Engineer: The target is a halocyanin domain-containing protein from Halobacteria: MTERFSRRTFLRATAGASGIALLAGCTGASAGSDDETGGDTDGSESPAPDREMPDFDGWFDRTRNYDGVHDKTGESEVTVAVGADGNGGGFAFGPAAIKVSPGTTVVWEWTGNGGTHNVLHREGEFESELTALEGTTFEHTFEETGEYRYVCVPHETLGMVGIVVVE

The starting nanobody, numbered sequentially along its chain, is: QVQLVESGGGSVQAGGSLRLSCAASGYTDSILNVAWFRQAPGKGDERVAVIEIRGGFTNYADSVKGRFTISQDNAKNTVYLQMNSLKPEDTALYYCASVTLYSKGAYSYNWGQGTQVTVSS

The predicted pose of the binder on its target:
């Protein structure tokens, strides 16, 4: 059962995805990107310059809203939006990656955008209901250090994934 | 356990229309959504449209908004992609994918083999 959300179940994606993940969708990072303004300088909308950008073994390859790990250590409660703008619609967790201290409660809050979402920890330690209802919340308190990778099941293939790093 | 078979591809001139079908079989009662993807030669796959089976929510890539319409006929377990005002840039292998949730924590992704669309000037 768990194999079904593995990236290896995307055999089509392997043959085609190398293209999709990198070319069509990635232009946000990669189009000619060459691109533009950016040369990474000015055009980049000045994301916070000190945010780390780990690649997490390609976890965020389809996640257009990934802008590094947001450091929330020391906060007792941190909110993550479910259905934030990203990945072609309301198909994002915002932020996609956060870092918290042990004992932090993360509150996922539904925006009402992007249709039906859930929060599913890849290893099964937490799972929300499936709902589209704005204002729904789902909470989990993280006691142990580690990386906690999670997905929105309906929209994982669109790049709707996240990480909580507990340090 | 869910199988998807696409049909309706073919060749048309620019400005023309085609309607693609994605017929689902097997354990179809718990399909959450169906999406259409396309892969043009030498390019990556692009998600073109998605429909939630319950509730009917839809979303489209900007490149096709206003020209393509995704719809469903649940009695036939089939999702359609109506493609109007086709352009040569729409030439691609079109394939559908589904997400099924069997029970809490147990889901699968399924992919069809695709149907070719060729749009000539």
């Amino acid at each position: 059962m768990t194999e079904r959300f593995s990236r290896r179940t995307f055999l089509r994606a392997t043959a085609g995805a190398s293209g999709i993940a990198l070319l069509a969708g990635c232009t946000g990072a990669s189009a000619g990107s060459d691109d533009e303004t950016g040369g990474d300088t000015d055009g980049s909308e000045s994301p916070a310059p000190d945010r780390e950008m780990p690649d997490f073994d390609g976890w965020f390859d389809r996640t257009r809203n990934y802008d590094g790990v947001h450091d929330k250590t020391g906060e007792s409660e941190v909110t993550v939006a479910v259905g934030a703008d990203g990945n072609g619609g309301g198909f994002a967790f915002g932020p996609a990656a956060i870092k918290v201290s042990p004992g932090t409660t993360v509150v996922w809050e539904w925006t009402g955008n992007g249709g039906t979402h859930n929060v599913l920890h890849r290893e099964g330690e937490f799972e929300s209901e499936l709902t589209a209802l704005e204002g729904t919340t789902f909470e989990h308190t993280f006691e142990e250090t580690g990386e906690y990778r999670y997905v929105c099941v309906p929209h994982e293939t669109l790049g709707m994934v996240g990480i909580v790093v507990v340090e | 356990q869910v199988q998807l078979v696409e049909s309706g591809g073919g060749s048309v001139q620019a400005g023309g229309s085609l309607r693609l079908s994605c017929a689902a079989s097997g354990y179809t009662d718990s399909i959450l959504n169906v999406a259409w993807f396309r892969q043009a030669p030498g390019k990556g796959d692009e998600r073109v449209a998605v429909i939630e089976i319950r509730g009917g929510f839809t979303n489209y890539a900007d490149s096709v908004k206003g020209r393509f319409t995704i719809s469903q006929d649940n009695a036939k377990n089939t999702v359609y992609l109506q493609m109007n005002s086709l352009k040569p840039e729409d030439t691609a292998l079109y394939y559908c994918a589904s997400v099924t949730l069997y029970s809490k924590g147990a889901y699968s992704y399924n992919w069809g083999q695709g149907t070719q669309v060729t749009v000539s000037s």

Analyst: Every structure and change in binding here is a prediction, not a measurement.

Engineer: Would E52R in CDR2 with Y109F in CDR3 be expected to raise or lower binding?

Analyst: Lower it sharply, by prediction, leaving no reliable pose. E52 hydrogen-bonds to target T116, and Y109 to target E156 and the V153 backbone. Reversing the charge or removing the hydroxyl could break those bonds, but the pair can't tell us which matters.

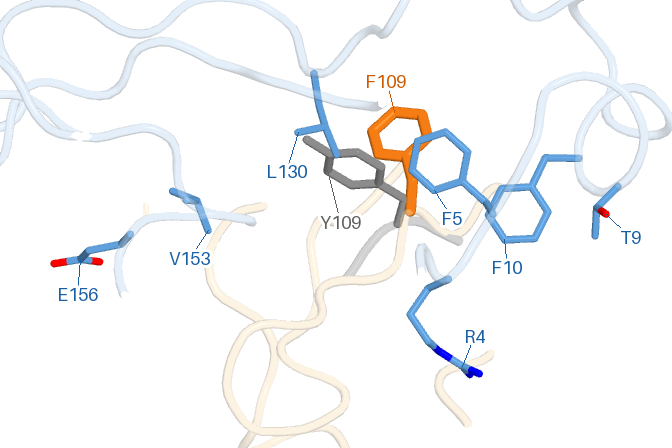
Y109F near target F10, V153 and E156, with the old side chain gray, the new orange and target residues blue. Only one of the repeated predictions is pictured each time, with dashes for its possible hydrogen bonds; a bond that most other predictions lack is treated as absent in the text.

Engineer: Would a variant with Y102H and Y107D, both in CDR3, outcompete the parent?

Analyst: No, it is predicted to lose badly, with no dependable placement. Y102 rests against target R4, and Y107 against target L120 and V153. Aspartate seems ill-suited to that hydrophobic patch, though histidine may contribute too.

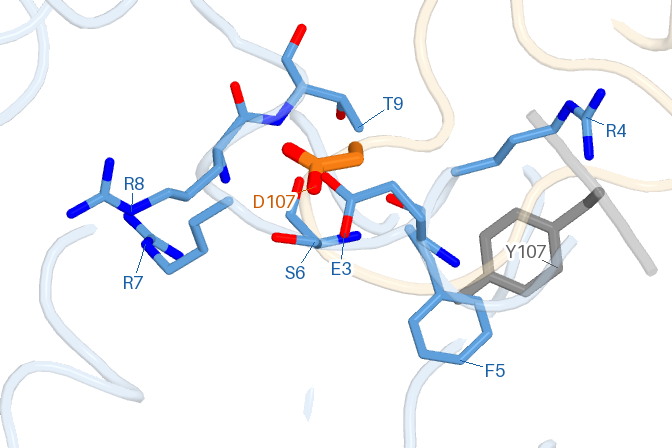
Y107D laid onto the parent's pose, with target R4, F5 and R7.

Engineer: Are L101R and G105N in CDR3 tolerated together?

Analyst: No, predicted affinity falls steeply. R101 still meets target L130, as leucine does, but N105 loses glycine's backbone hydrogen bond to target E127 and only grazes it. The binder shifts, and new bonds from its Y107 to target N118 and E127 apparently don't compensate.

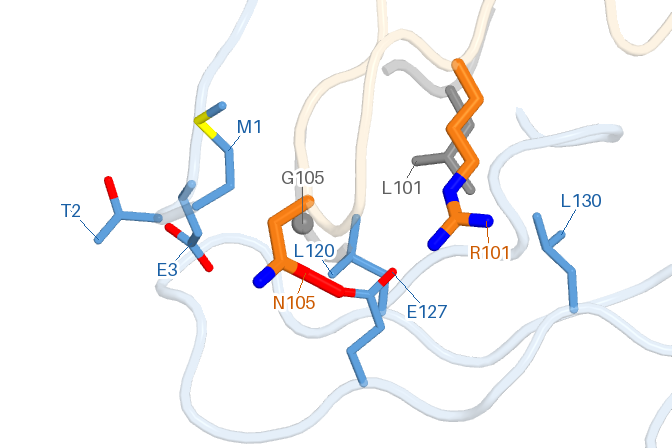
G105N and L101R with target L120, E127 and L130.

Engineer: Does V99M in CDR3 make the modelled association less stable?

Analyst: Yes, far less stable in the prediction. V99 sits against target V153, and with methionine no convincing pose emerges. The longer chain probably overfills a snug space.

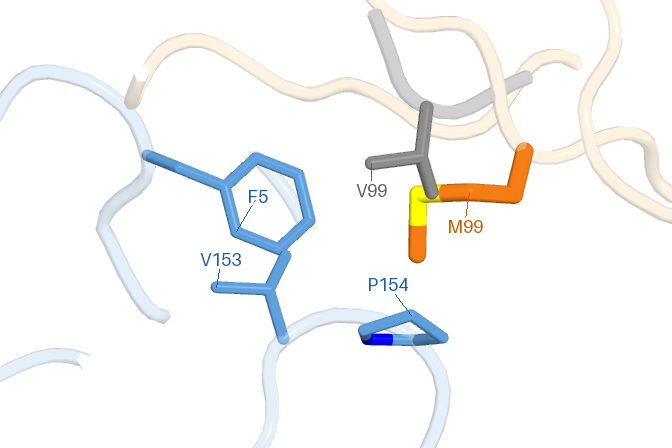
V99M beside target V153 and P154.

Engineer: How would you classify Y107E?

Analyst: Strongly affinity-reducing, as computed, with the pose left uncertain. This edit alone trades the ring covering target L120 and V153 for a carboxylate. Lost packing and a partly buried charge are plausible causes.

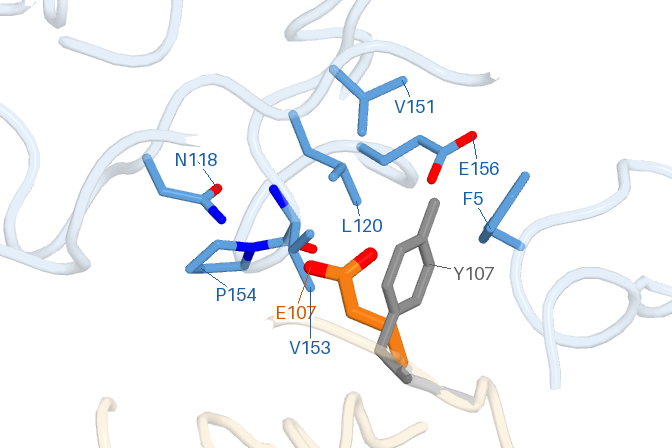
Y107E laid onto the parent's pose, with target L120, V153 and E156.

Engineer: Which way would N33G in CDR1 with S108R in CDR3 move predicted binding?

Analyst: Far down, the prediction says, with no trustworthy pose. Glycine removes the side chain that likely makes N33's hydrogen bond to the backbone of target P154. S108 has no regular partner, but arginine's added bulk and charge could also interfere.

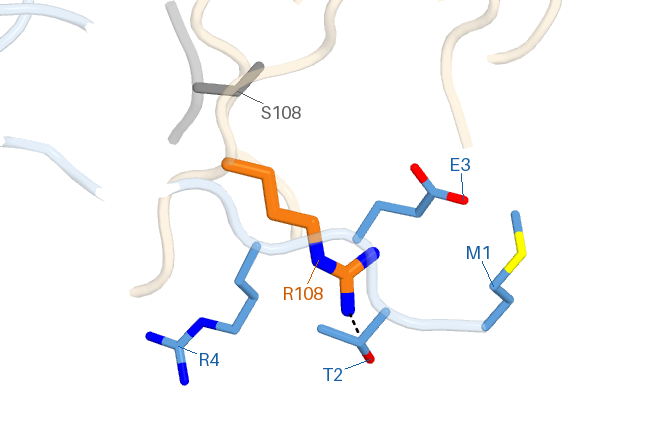
S108R near target E3 and R4.

Engineer: Would the Y109I variant outcompete the parent?

Analyst: Yes, it is predicted to, and it becomes the parent. Isoleucine gives up tyrosine's hydrogen bonds and its contact with target F10, but stays against the target helix at E156 and T157 as the pose adjusts. A compact side chain may seat better there. Since the hydroxyl is dispensable, E52R looks the likelier problem in the earlier pair.

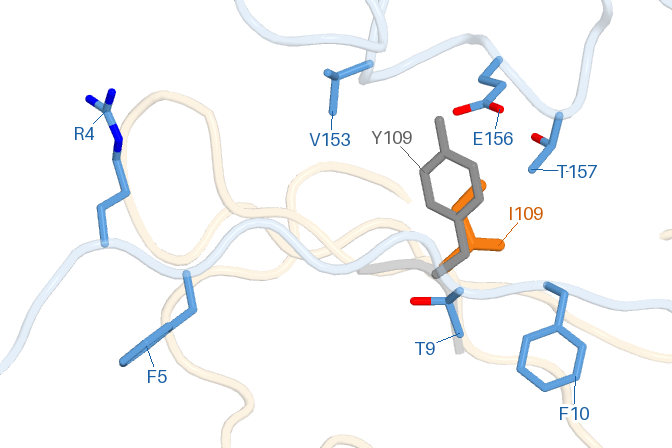
Y109I with target F10, E156 and T157.

Engineer: Is N59K in CDR2 tolerated without loss of predicted affinity?

Analyst: No, the expected loss is large, and the pose becomes unreliable. In this parent, N59 touches target F91 and hydrogen-bonds to the backbone of target G88. A long, charged lysine presumably can't reproduce that close fit.

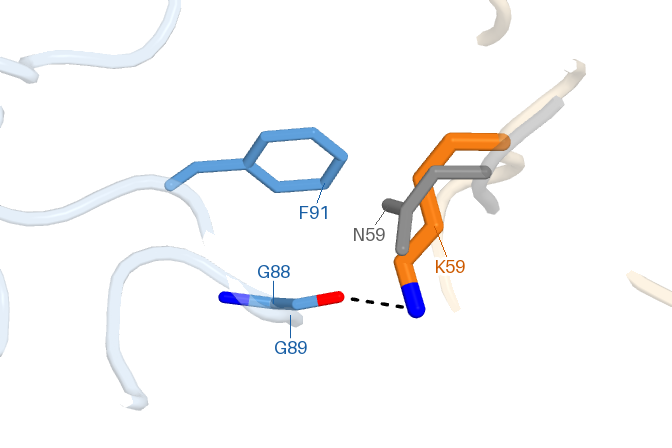
N59K beside target G88, G89 and F91.

Engineer: Does S103D in CDR3 destabilize the modelled association?

Analyst: No, predicted stability is about the same, so the parent stays. Neither serine nor aspartate holds a lasting target contact. The pose moves and adds contacts elsewhere, including binder V99 with target P154, without net benefit.

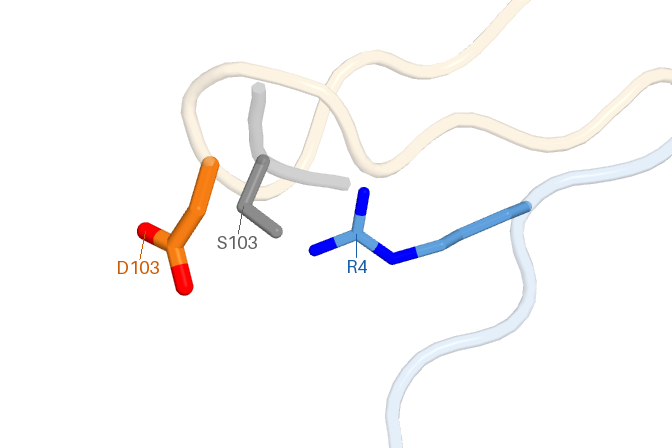
S103D near target R4.

Engineer: Is L32P in CDR1 with L101Y enhancing, reducing or neutral?

Analyst: Heavily affinity-reducing, by prediction. Both leucines lie against target L130. In the shifted pose, P32 touches target P154 instead, while Y101 keeps L130, reaches target V153 and hydrogen-bonds to target N118. Proline may distort CDR1, or tyrosine may crowd the interface.

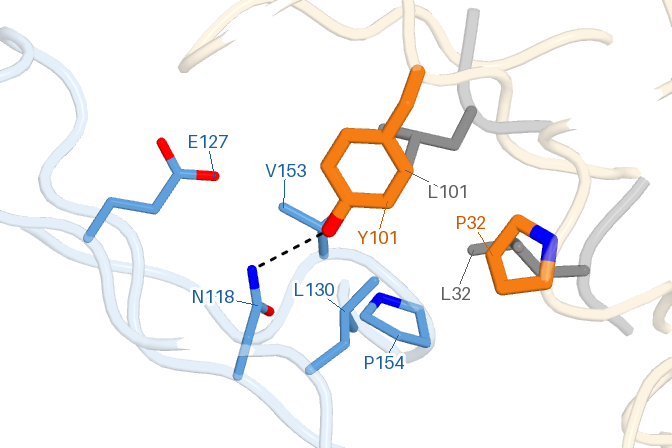
L101Y and L32P with target N118, L130, V153 and P154.

Engineer: Would F57Y in CDR2 with L101M be expected to raise or lower binding?

Analyst: Raise it, the prediction says, and this variant is the new parent. Y57 keeps phenylalanine's contacts with target F91, G114 and G115, and M101 stays on target L130. After a shift, binder L32 reaches target P154, and framework R47 bonds to the target's G88 backbone. Flexible methionine may ease that settling, but neither edit is isolated.

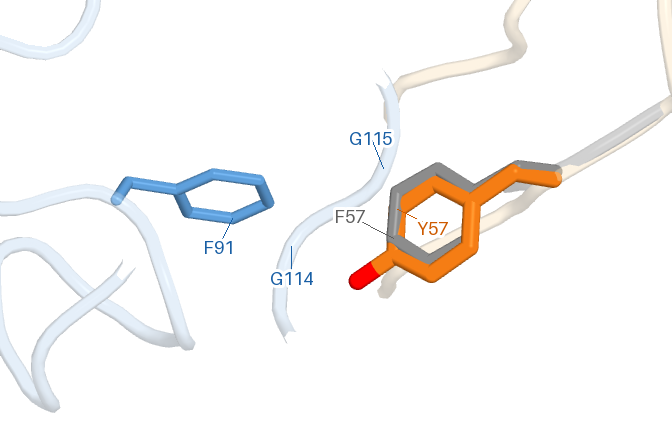
F57Y against target F91, G114 and G115.

Engineer: Would K104R in CDR3 win out over the parent?

Analyst: Plausibly not; they look evenly matched in the prediction, and lysine stays. Both residues lie along target E127 and form a salt bridge with target E129. Arginine adds a hydrogen bond to the E127 backbone, but the shared positive charge seems to be what counts.

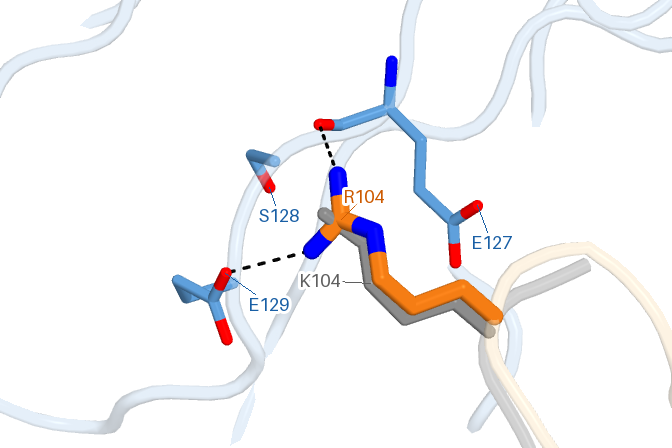
K104R with target E127, S128 and E129.

Engineer: Is N33T tolerated?

Analyst: Yes, and predicted affinity even improves, so it is carried forward. Threonine preserves the hydrogen bond to the backbone of target P154 and also nestles against that proline, perhaps through its methyl group. The adjusted pose brings binder V50 onto target F91 and L158, and lets binder R47 bond to the target's N87 backbone.

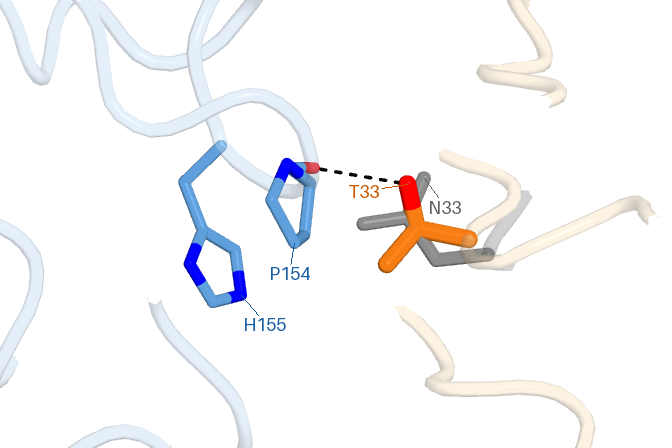
N33T beside target P154 and H155.

Engineer: Does going back with Y57F make the modelled association less stable?

Analyst: No, computed stability hardly changes, and the parent keeps tyrosine. Either ring covers target F91, G114 and G115, where glycines offer a flat surface. The hydroxyl seems optional, which points to L101M for the earlier gain, although the background now differs.

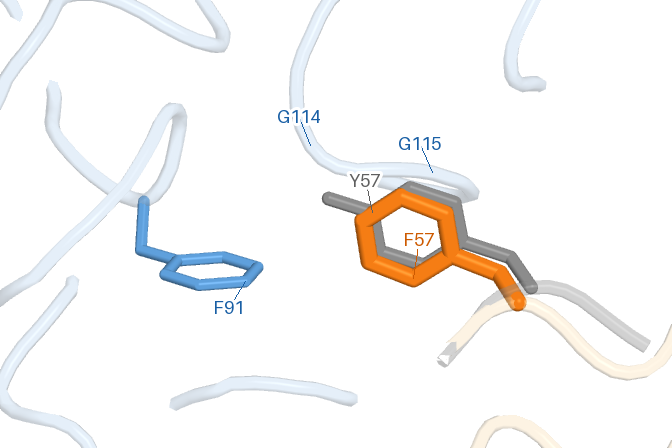
Y57F against target F91, G114 and G115.

Engineer: How does G55S in CDR2 with M101R classify?

Analyst: Neutral, as modelled, so neither is kept. Position 55 stays clear of the target. R101 retains the contact with target L130 and adds a salt bridge to target E127, while binder L32 slips off L130, possibly cancelling the gain. Arginine's acceptability here casts suspicion on G105N in the earlier pair.

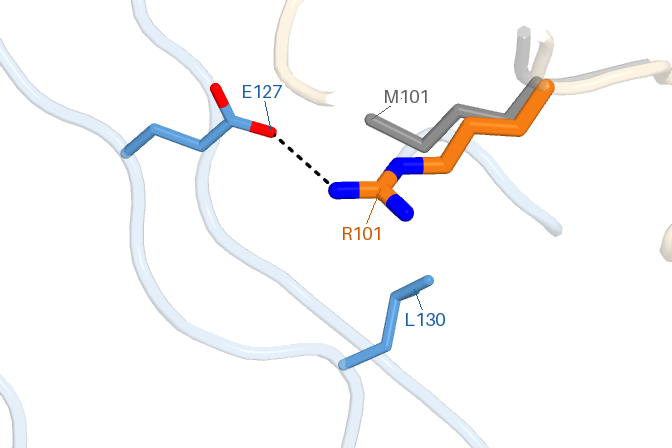
M101R with target E127 and L130, the parent laid onto the new pose.

Engineer: Would T33V with E52P be predicted to raise or lower binding?

Analyst: Lower it greatly, in the prediction, with no credible pose. Valine lacks the hydroxyl threonine can offer target P154. Proline removes the carboxylate available to bond with target T116 and may bend CDR2. Either could be responsible.

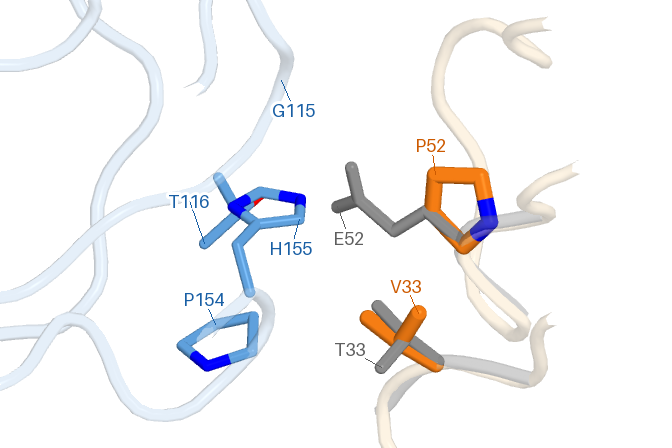
T33V and E52P laid onto the parent's pose, with target T116 and P154.

Engineer: Would Y107L with I109M outcompete the parent?

Analyst: No, it is expected to lose by a wide margin, and its placement is uncertain. Y107 now spans target L120, V153 and E156, hydrogen-bonding to E156. Leucine offers neither that reach nor that bond, though methionine could also disturb I109's fit at target E156 and T157.

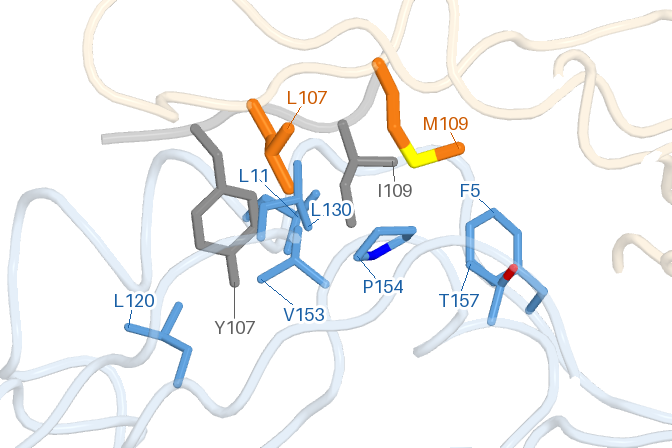
Y107L and I109M with target L120, V153 and T157.

Engineer: Are L32F and Y107N tolerated together?

Analyst: No, much of the predicted affinity is lost. F32 keeps target L130 and P154 and adds target T116, but N107 retains only target V153. The binder shifts, and its K104 loses target E127 and E129. Losing the tyrosine ring probably matters most, given Y107E, though L32F is untested alone.

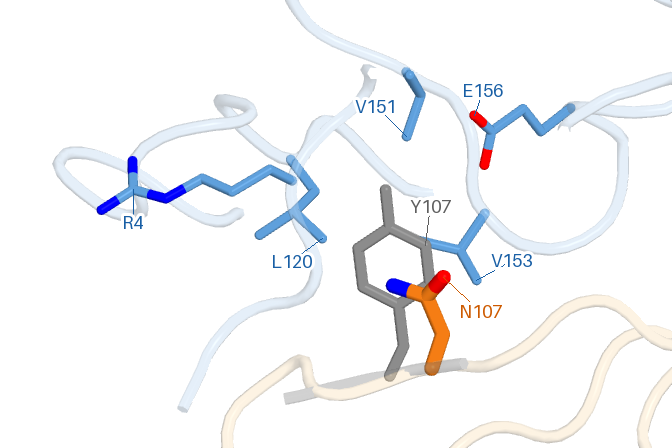
Y107N with target L120, V153 and E156.

Engineer: Which design is best overall?

Analyst: The one carrying N33T, F57Y, L101M and Y109I, predicted to bind far better than the start, with a confidently modelled interface: QVQLVESGGGSVQAGGSLRLSCAASGYTDSILTVAWFRQAPGKGDERVAVIEIRGGYTNYADSVKGRFTISQDNAKNTVYLQMNSLKPEDTALYYCASVTMYSKGAYSINWGQGTQVTVSS

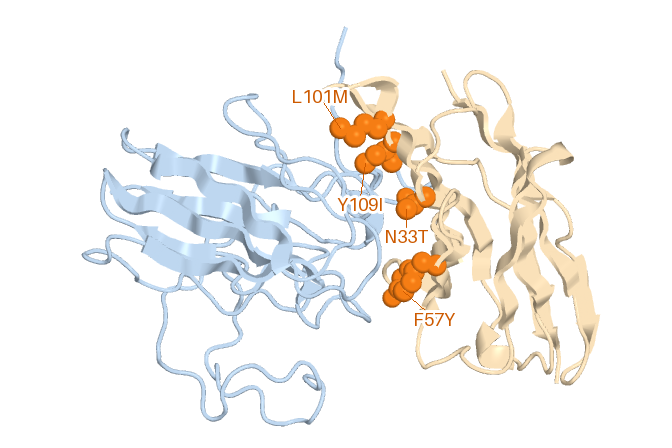
The final complex, target pale blue and binder pale orange, with side chains changed from the start as orange spheres.

Engineer: What does this target want from a binder?

Analyst: The predictions favor close packing over the target's L120, L130, V153 and P154. On the binder, that means tyrosine at 107, compact valine at 99, leucine at 32, a flexible chain such as methionine at 101, and threonine at 33 to both bond and pack with P154. They also favor isoleucine at 109 against the target helix and an aromatic ring at 57 beside target F91.

Around that core, they favor keeping binder E52 for target T116, N59 by target F91, G105 for target E127, R47 for the target's N87 and G88 backbone, and a positive charge at 104 for target E129.

The clearest things to avoid are an acid at 107, methionine at 99 and lysine at 59. Prolines at 32 or 52 and asparagine at 105 are suspect, though seen only in pairs. Added contacts alone don't ensure better predicted binding.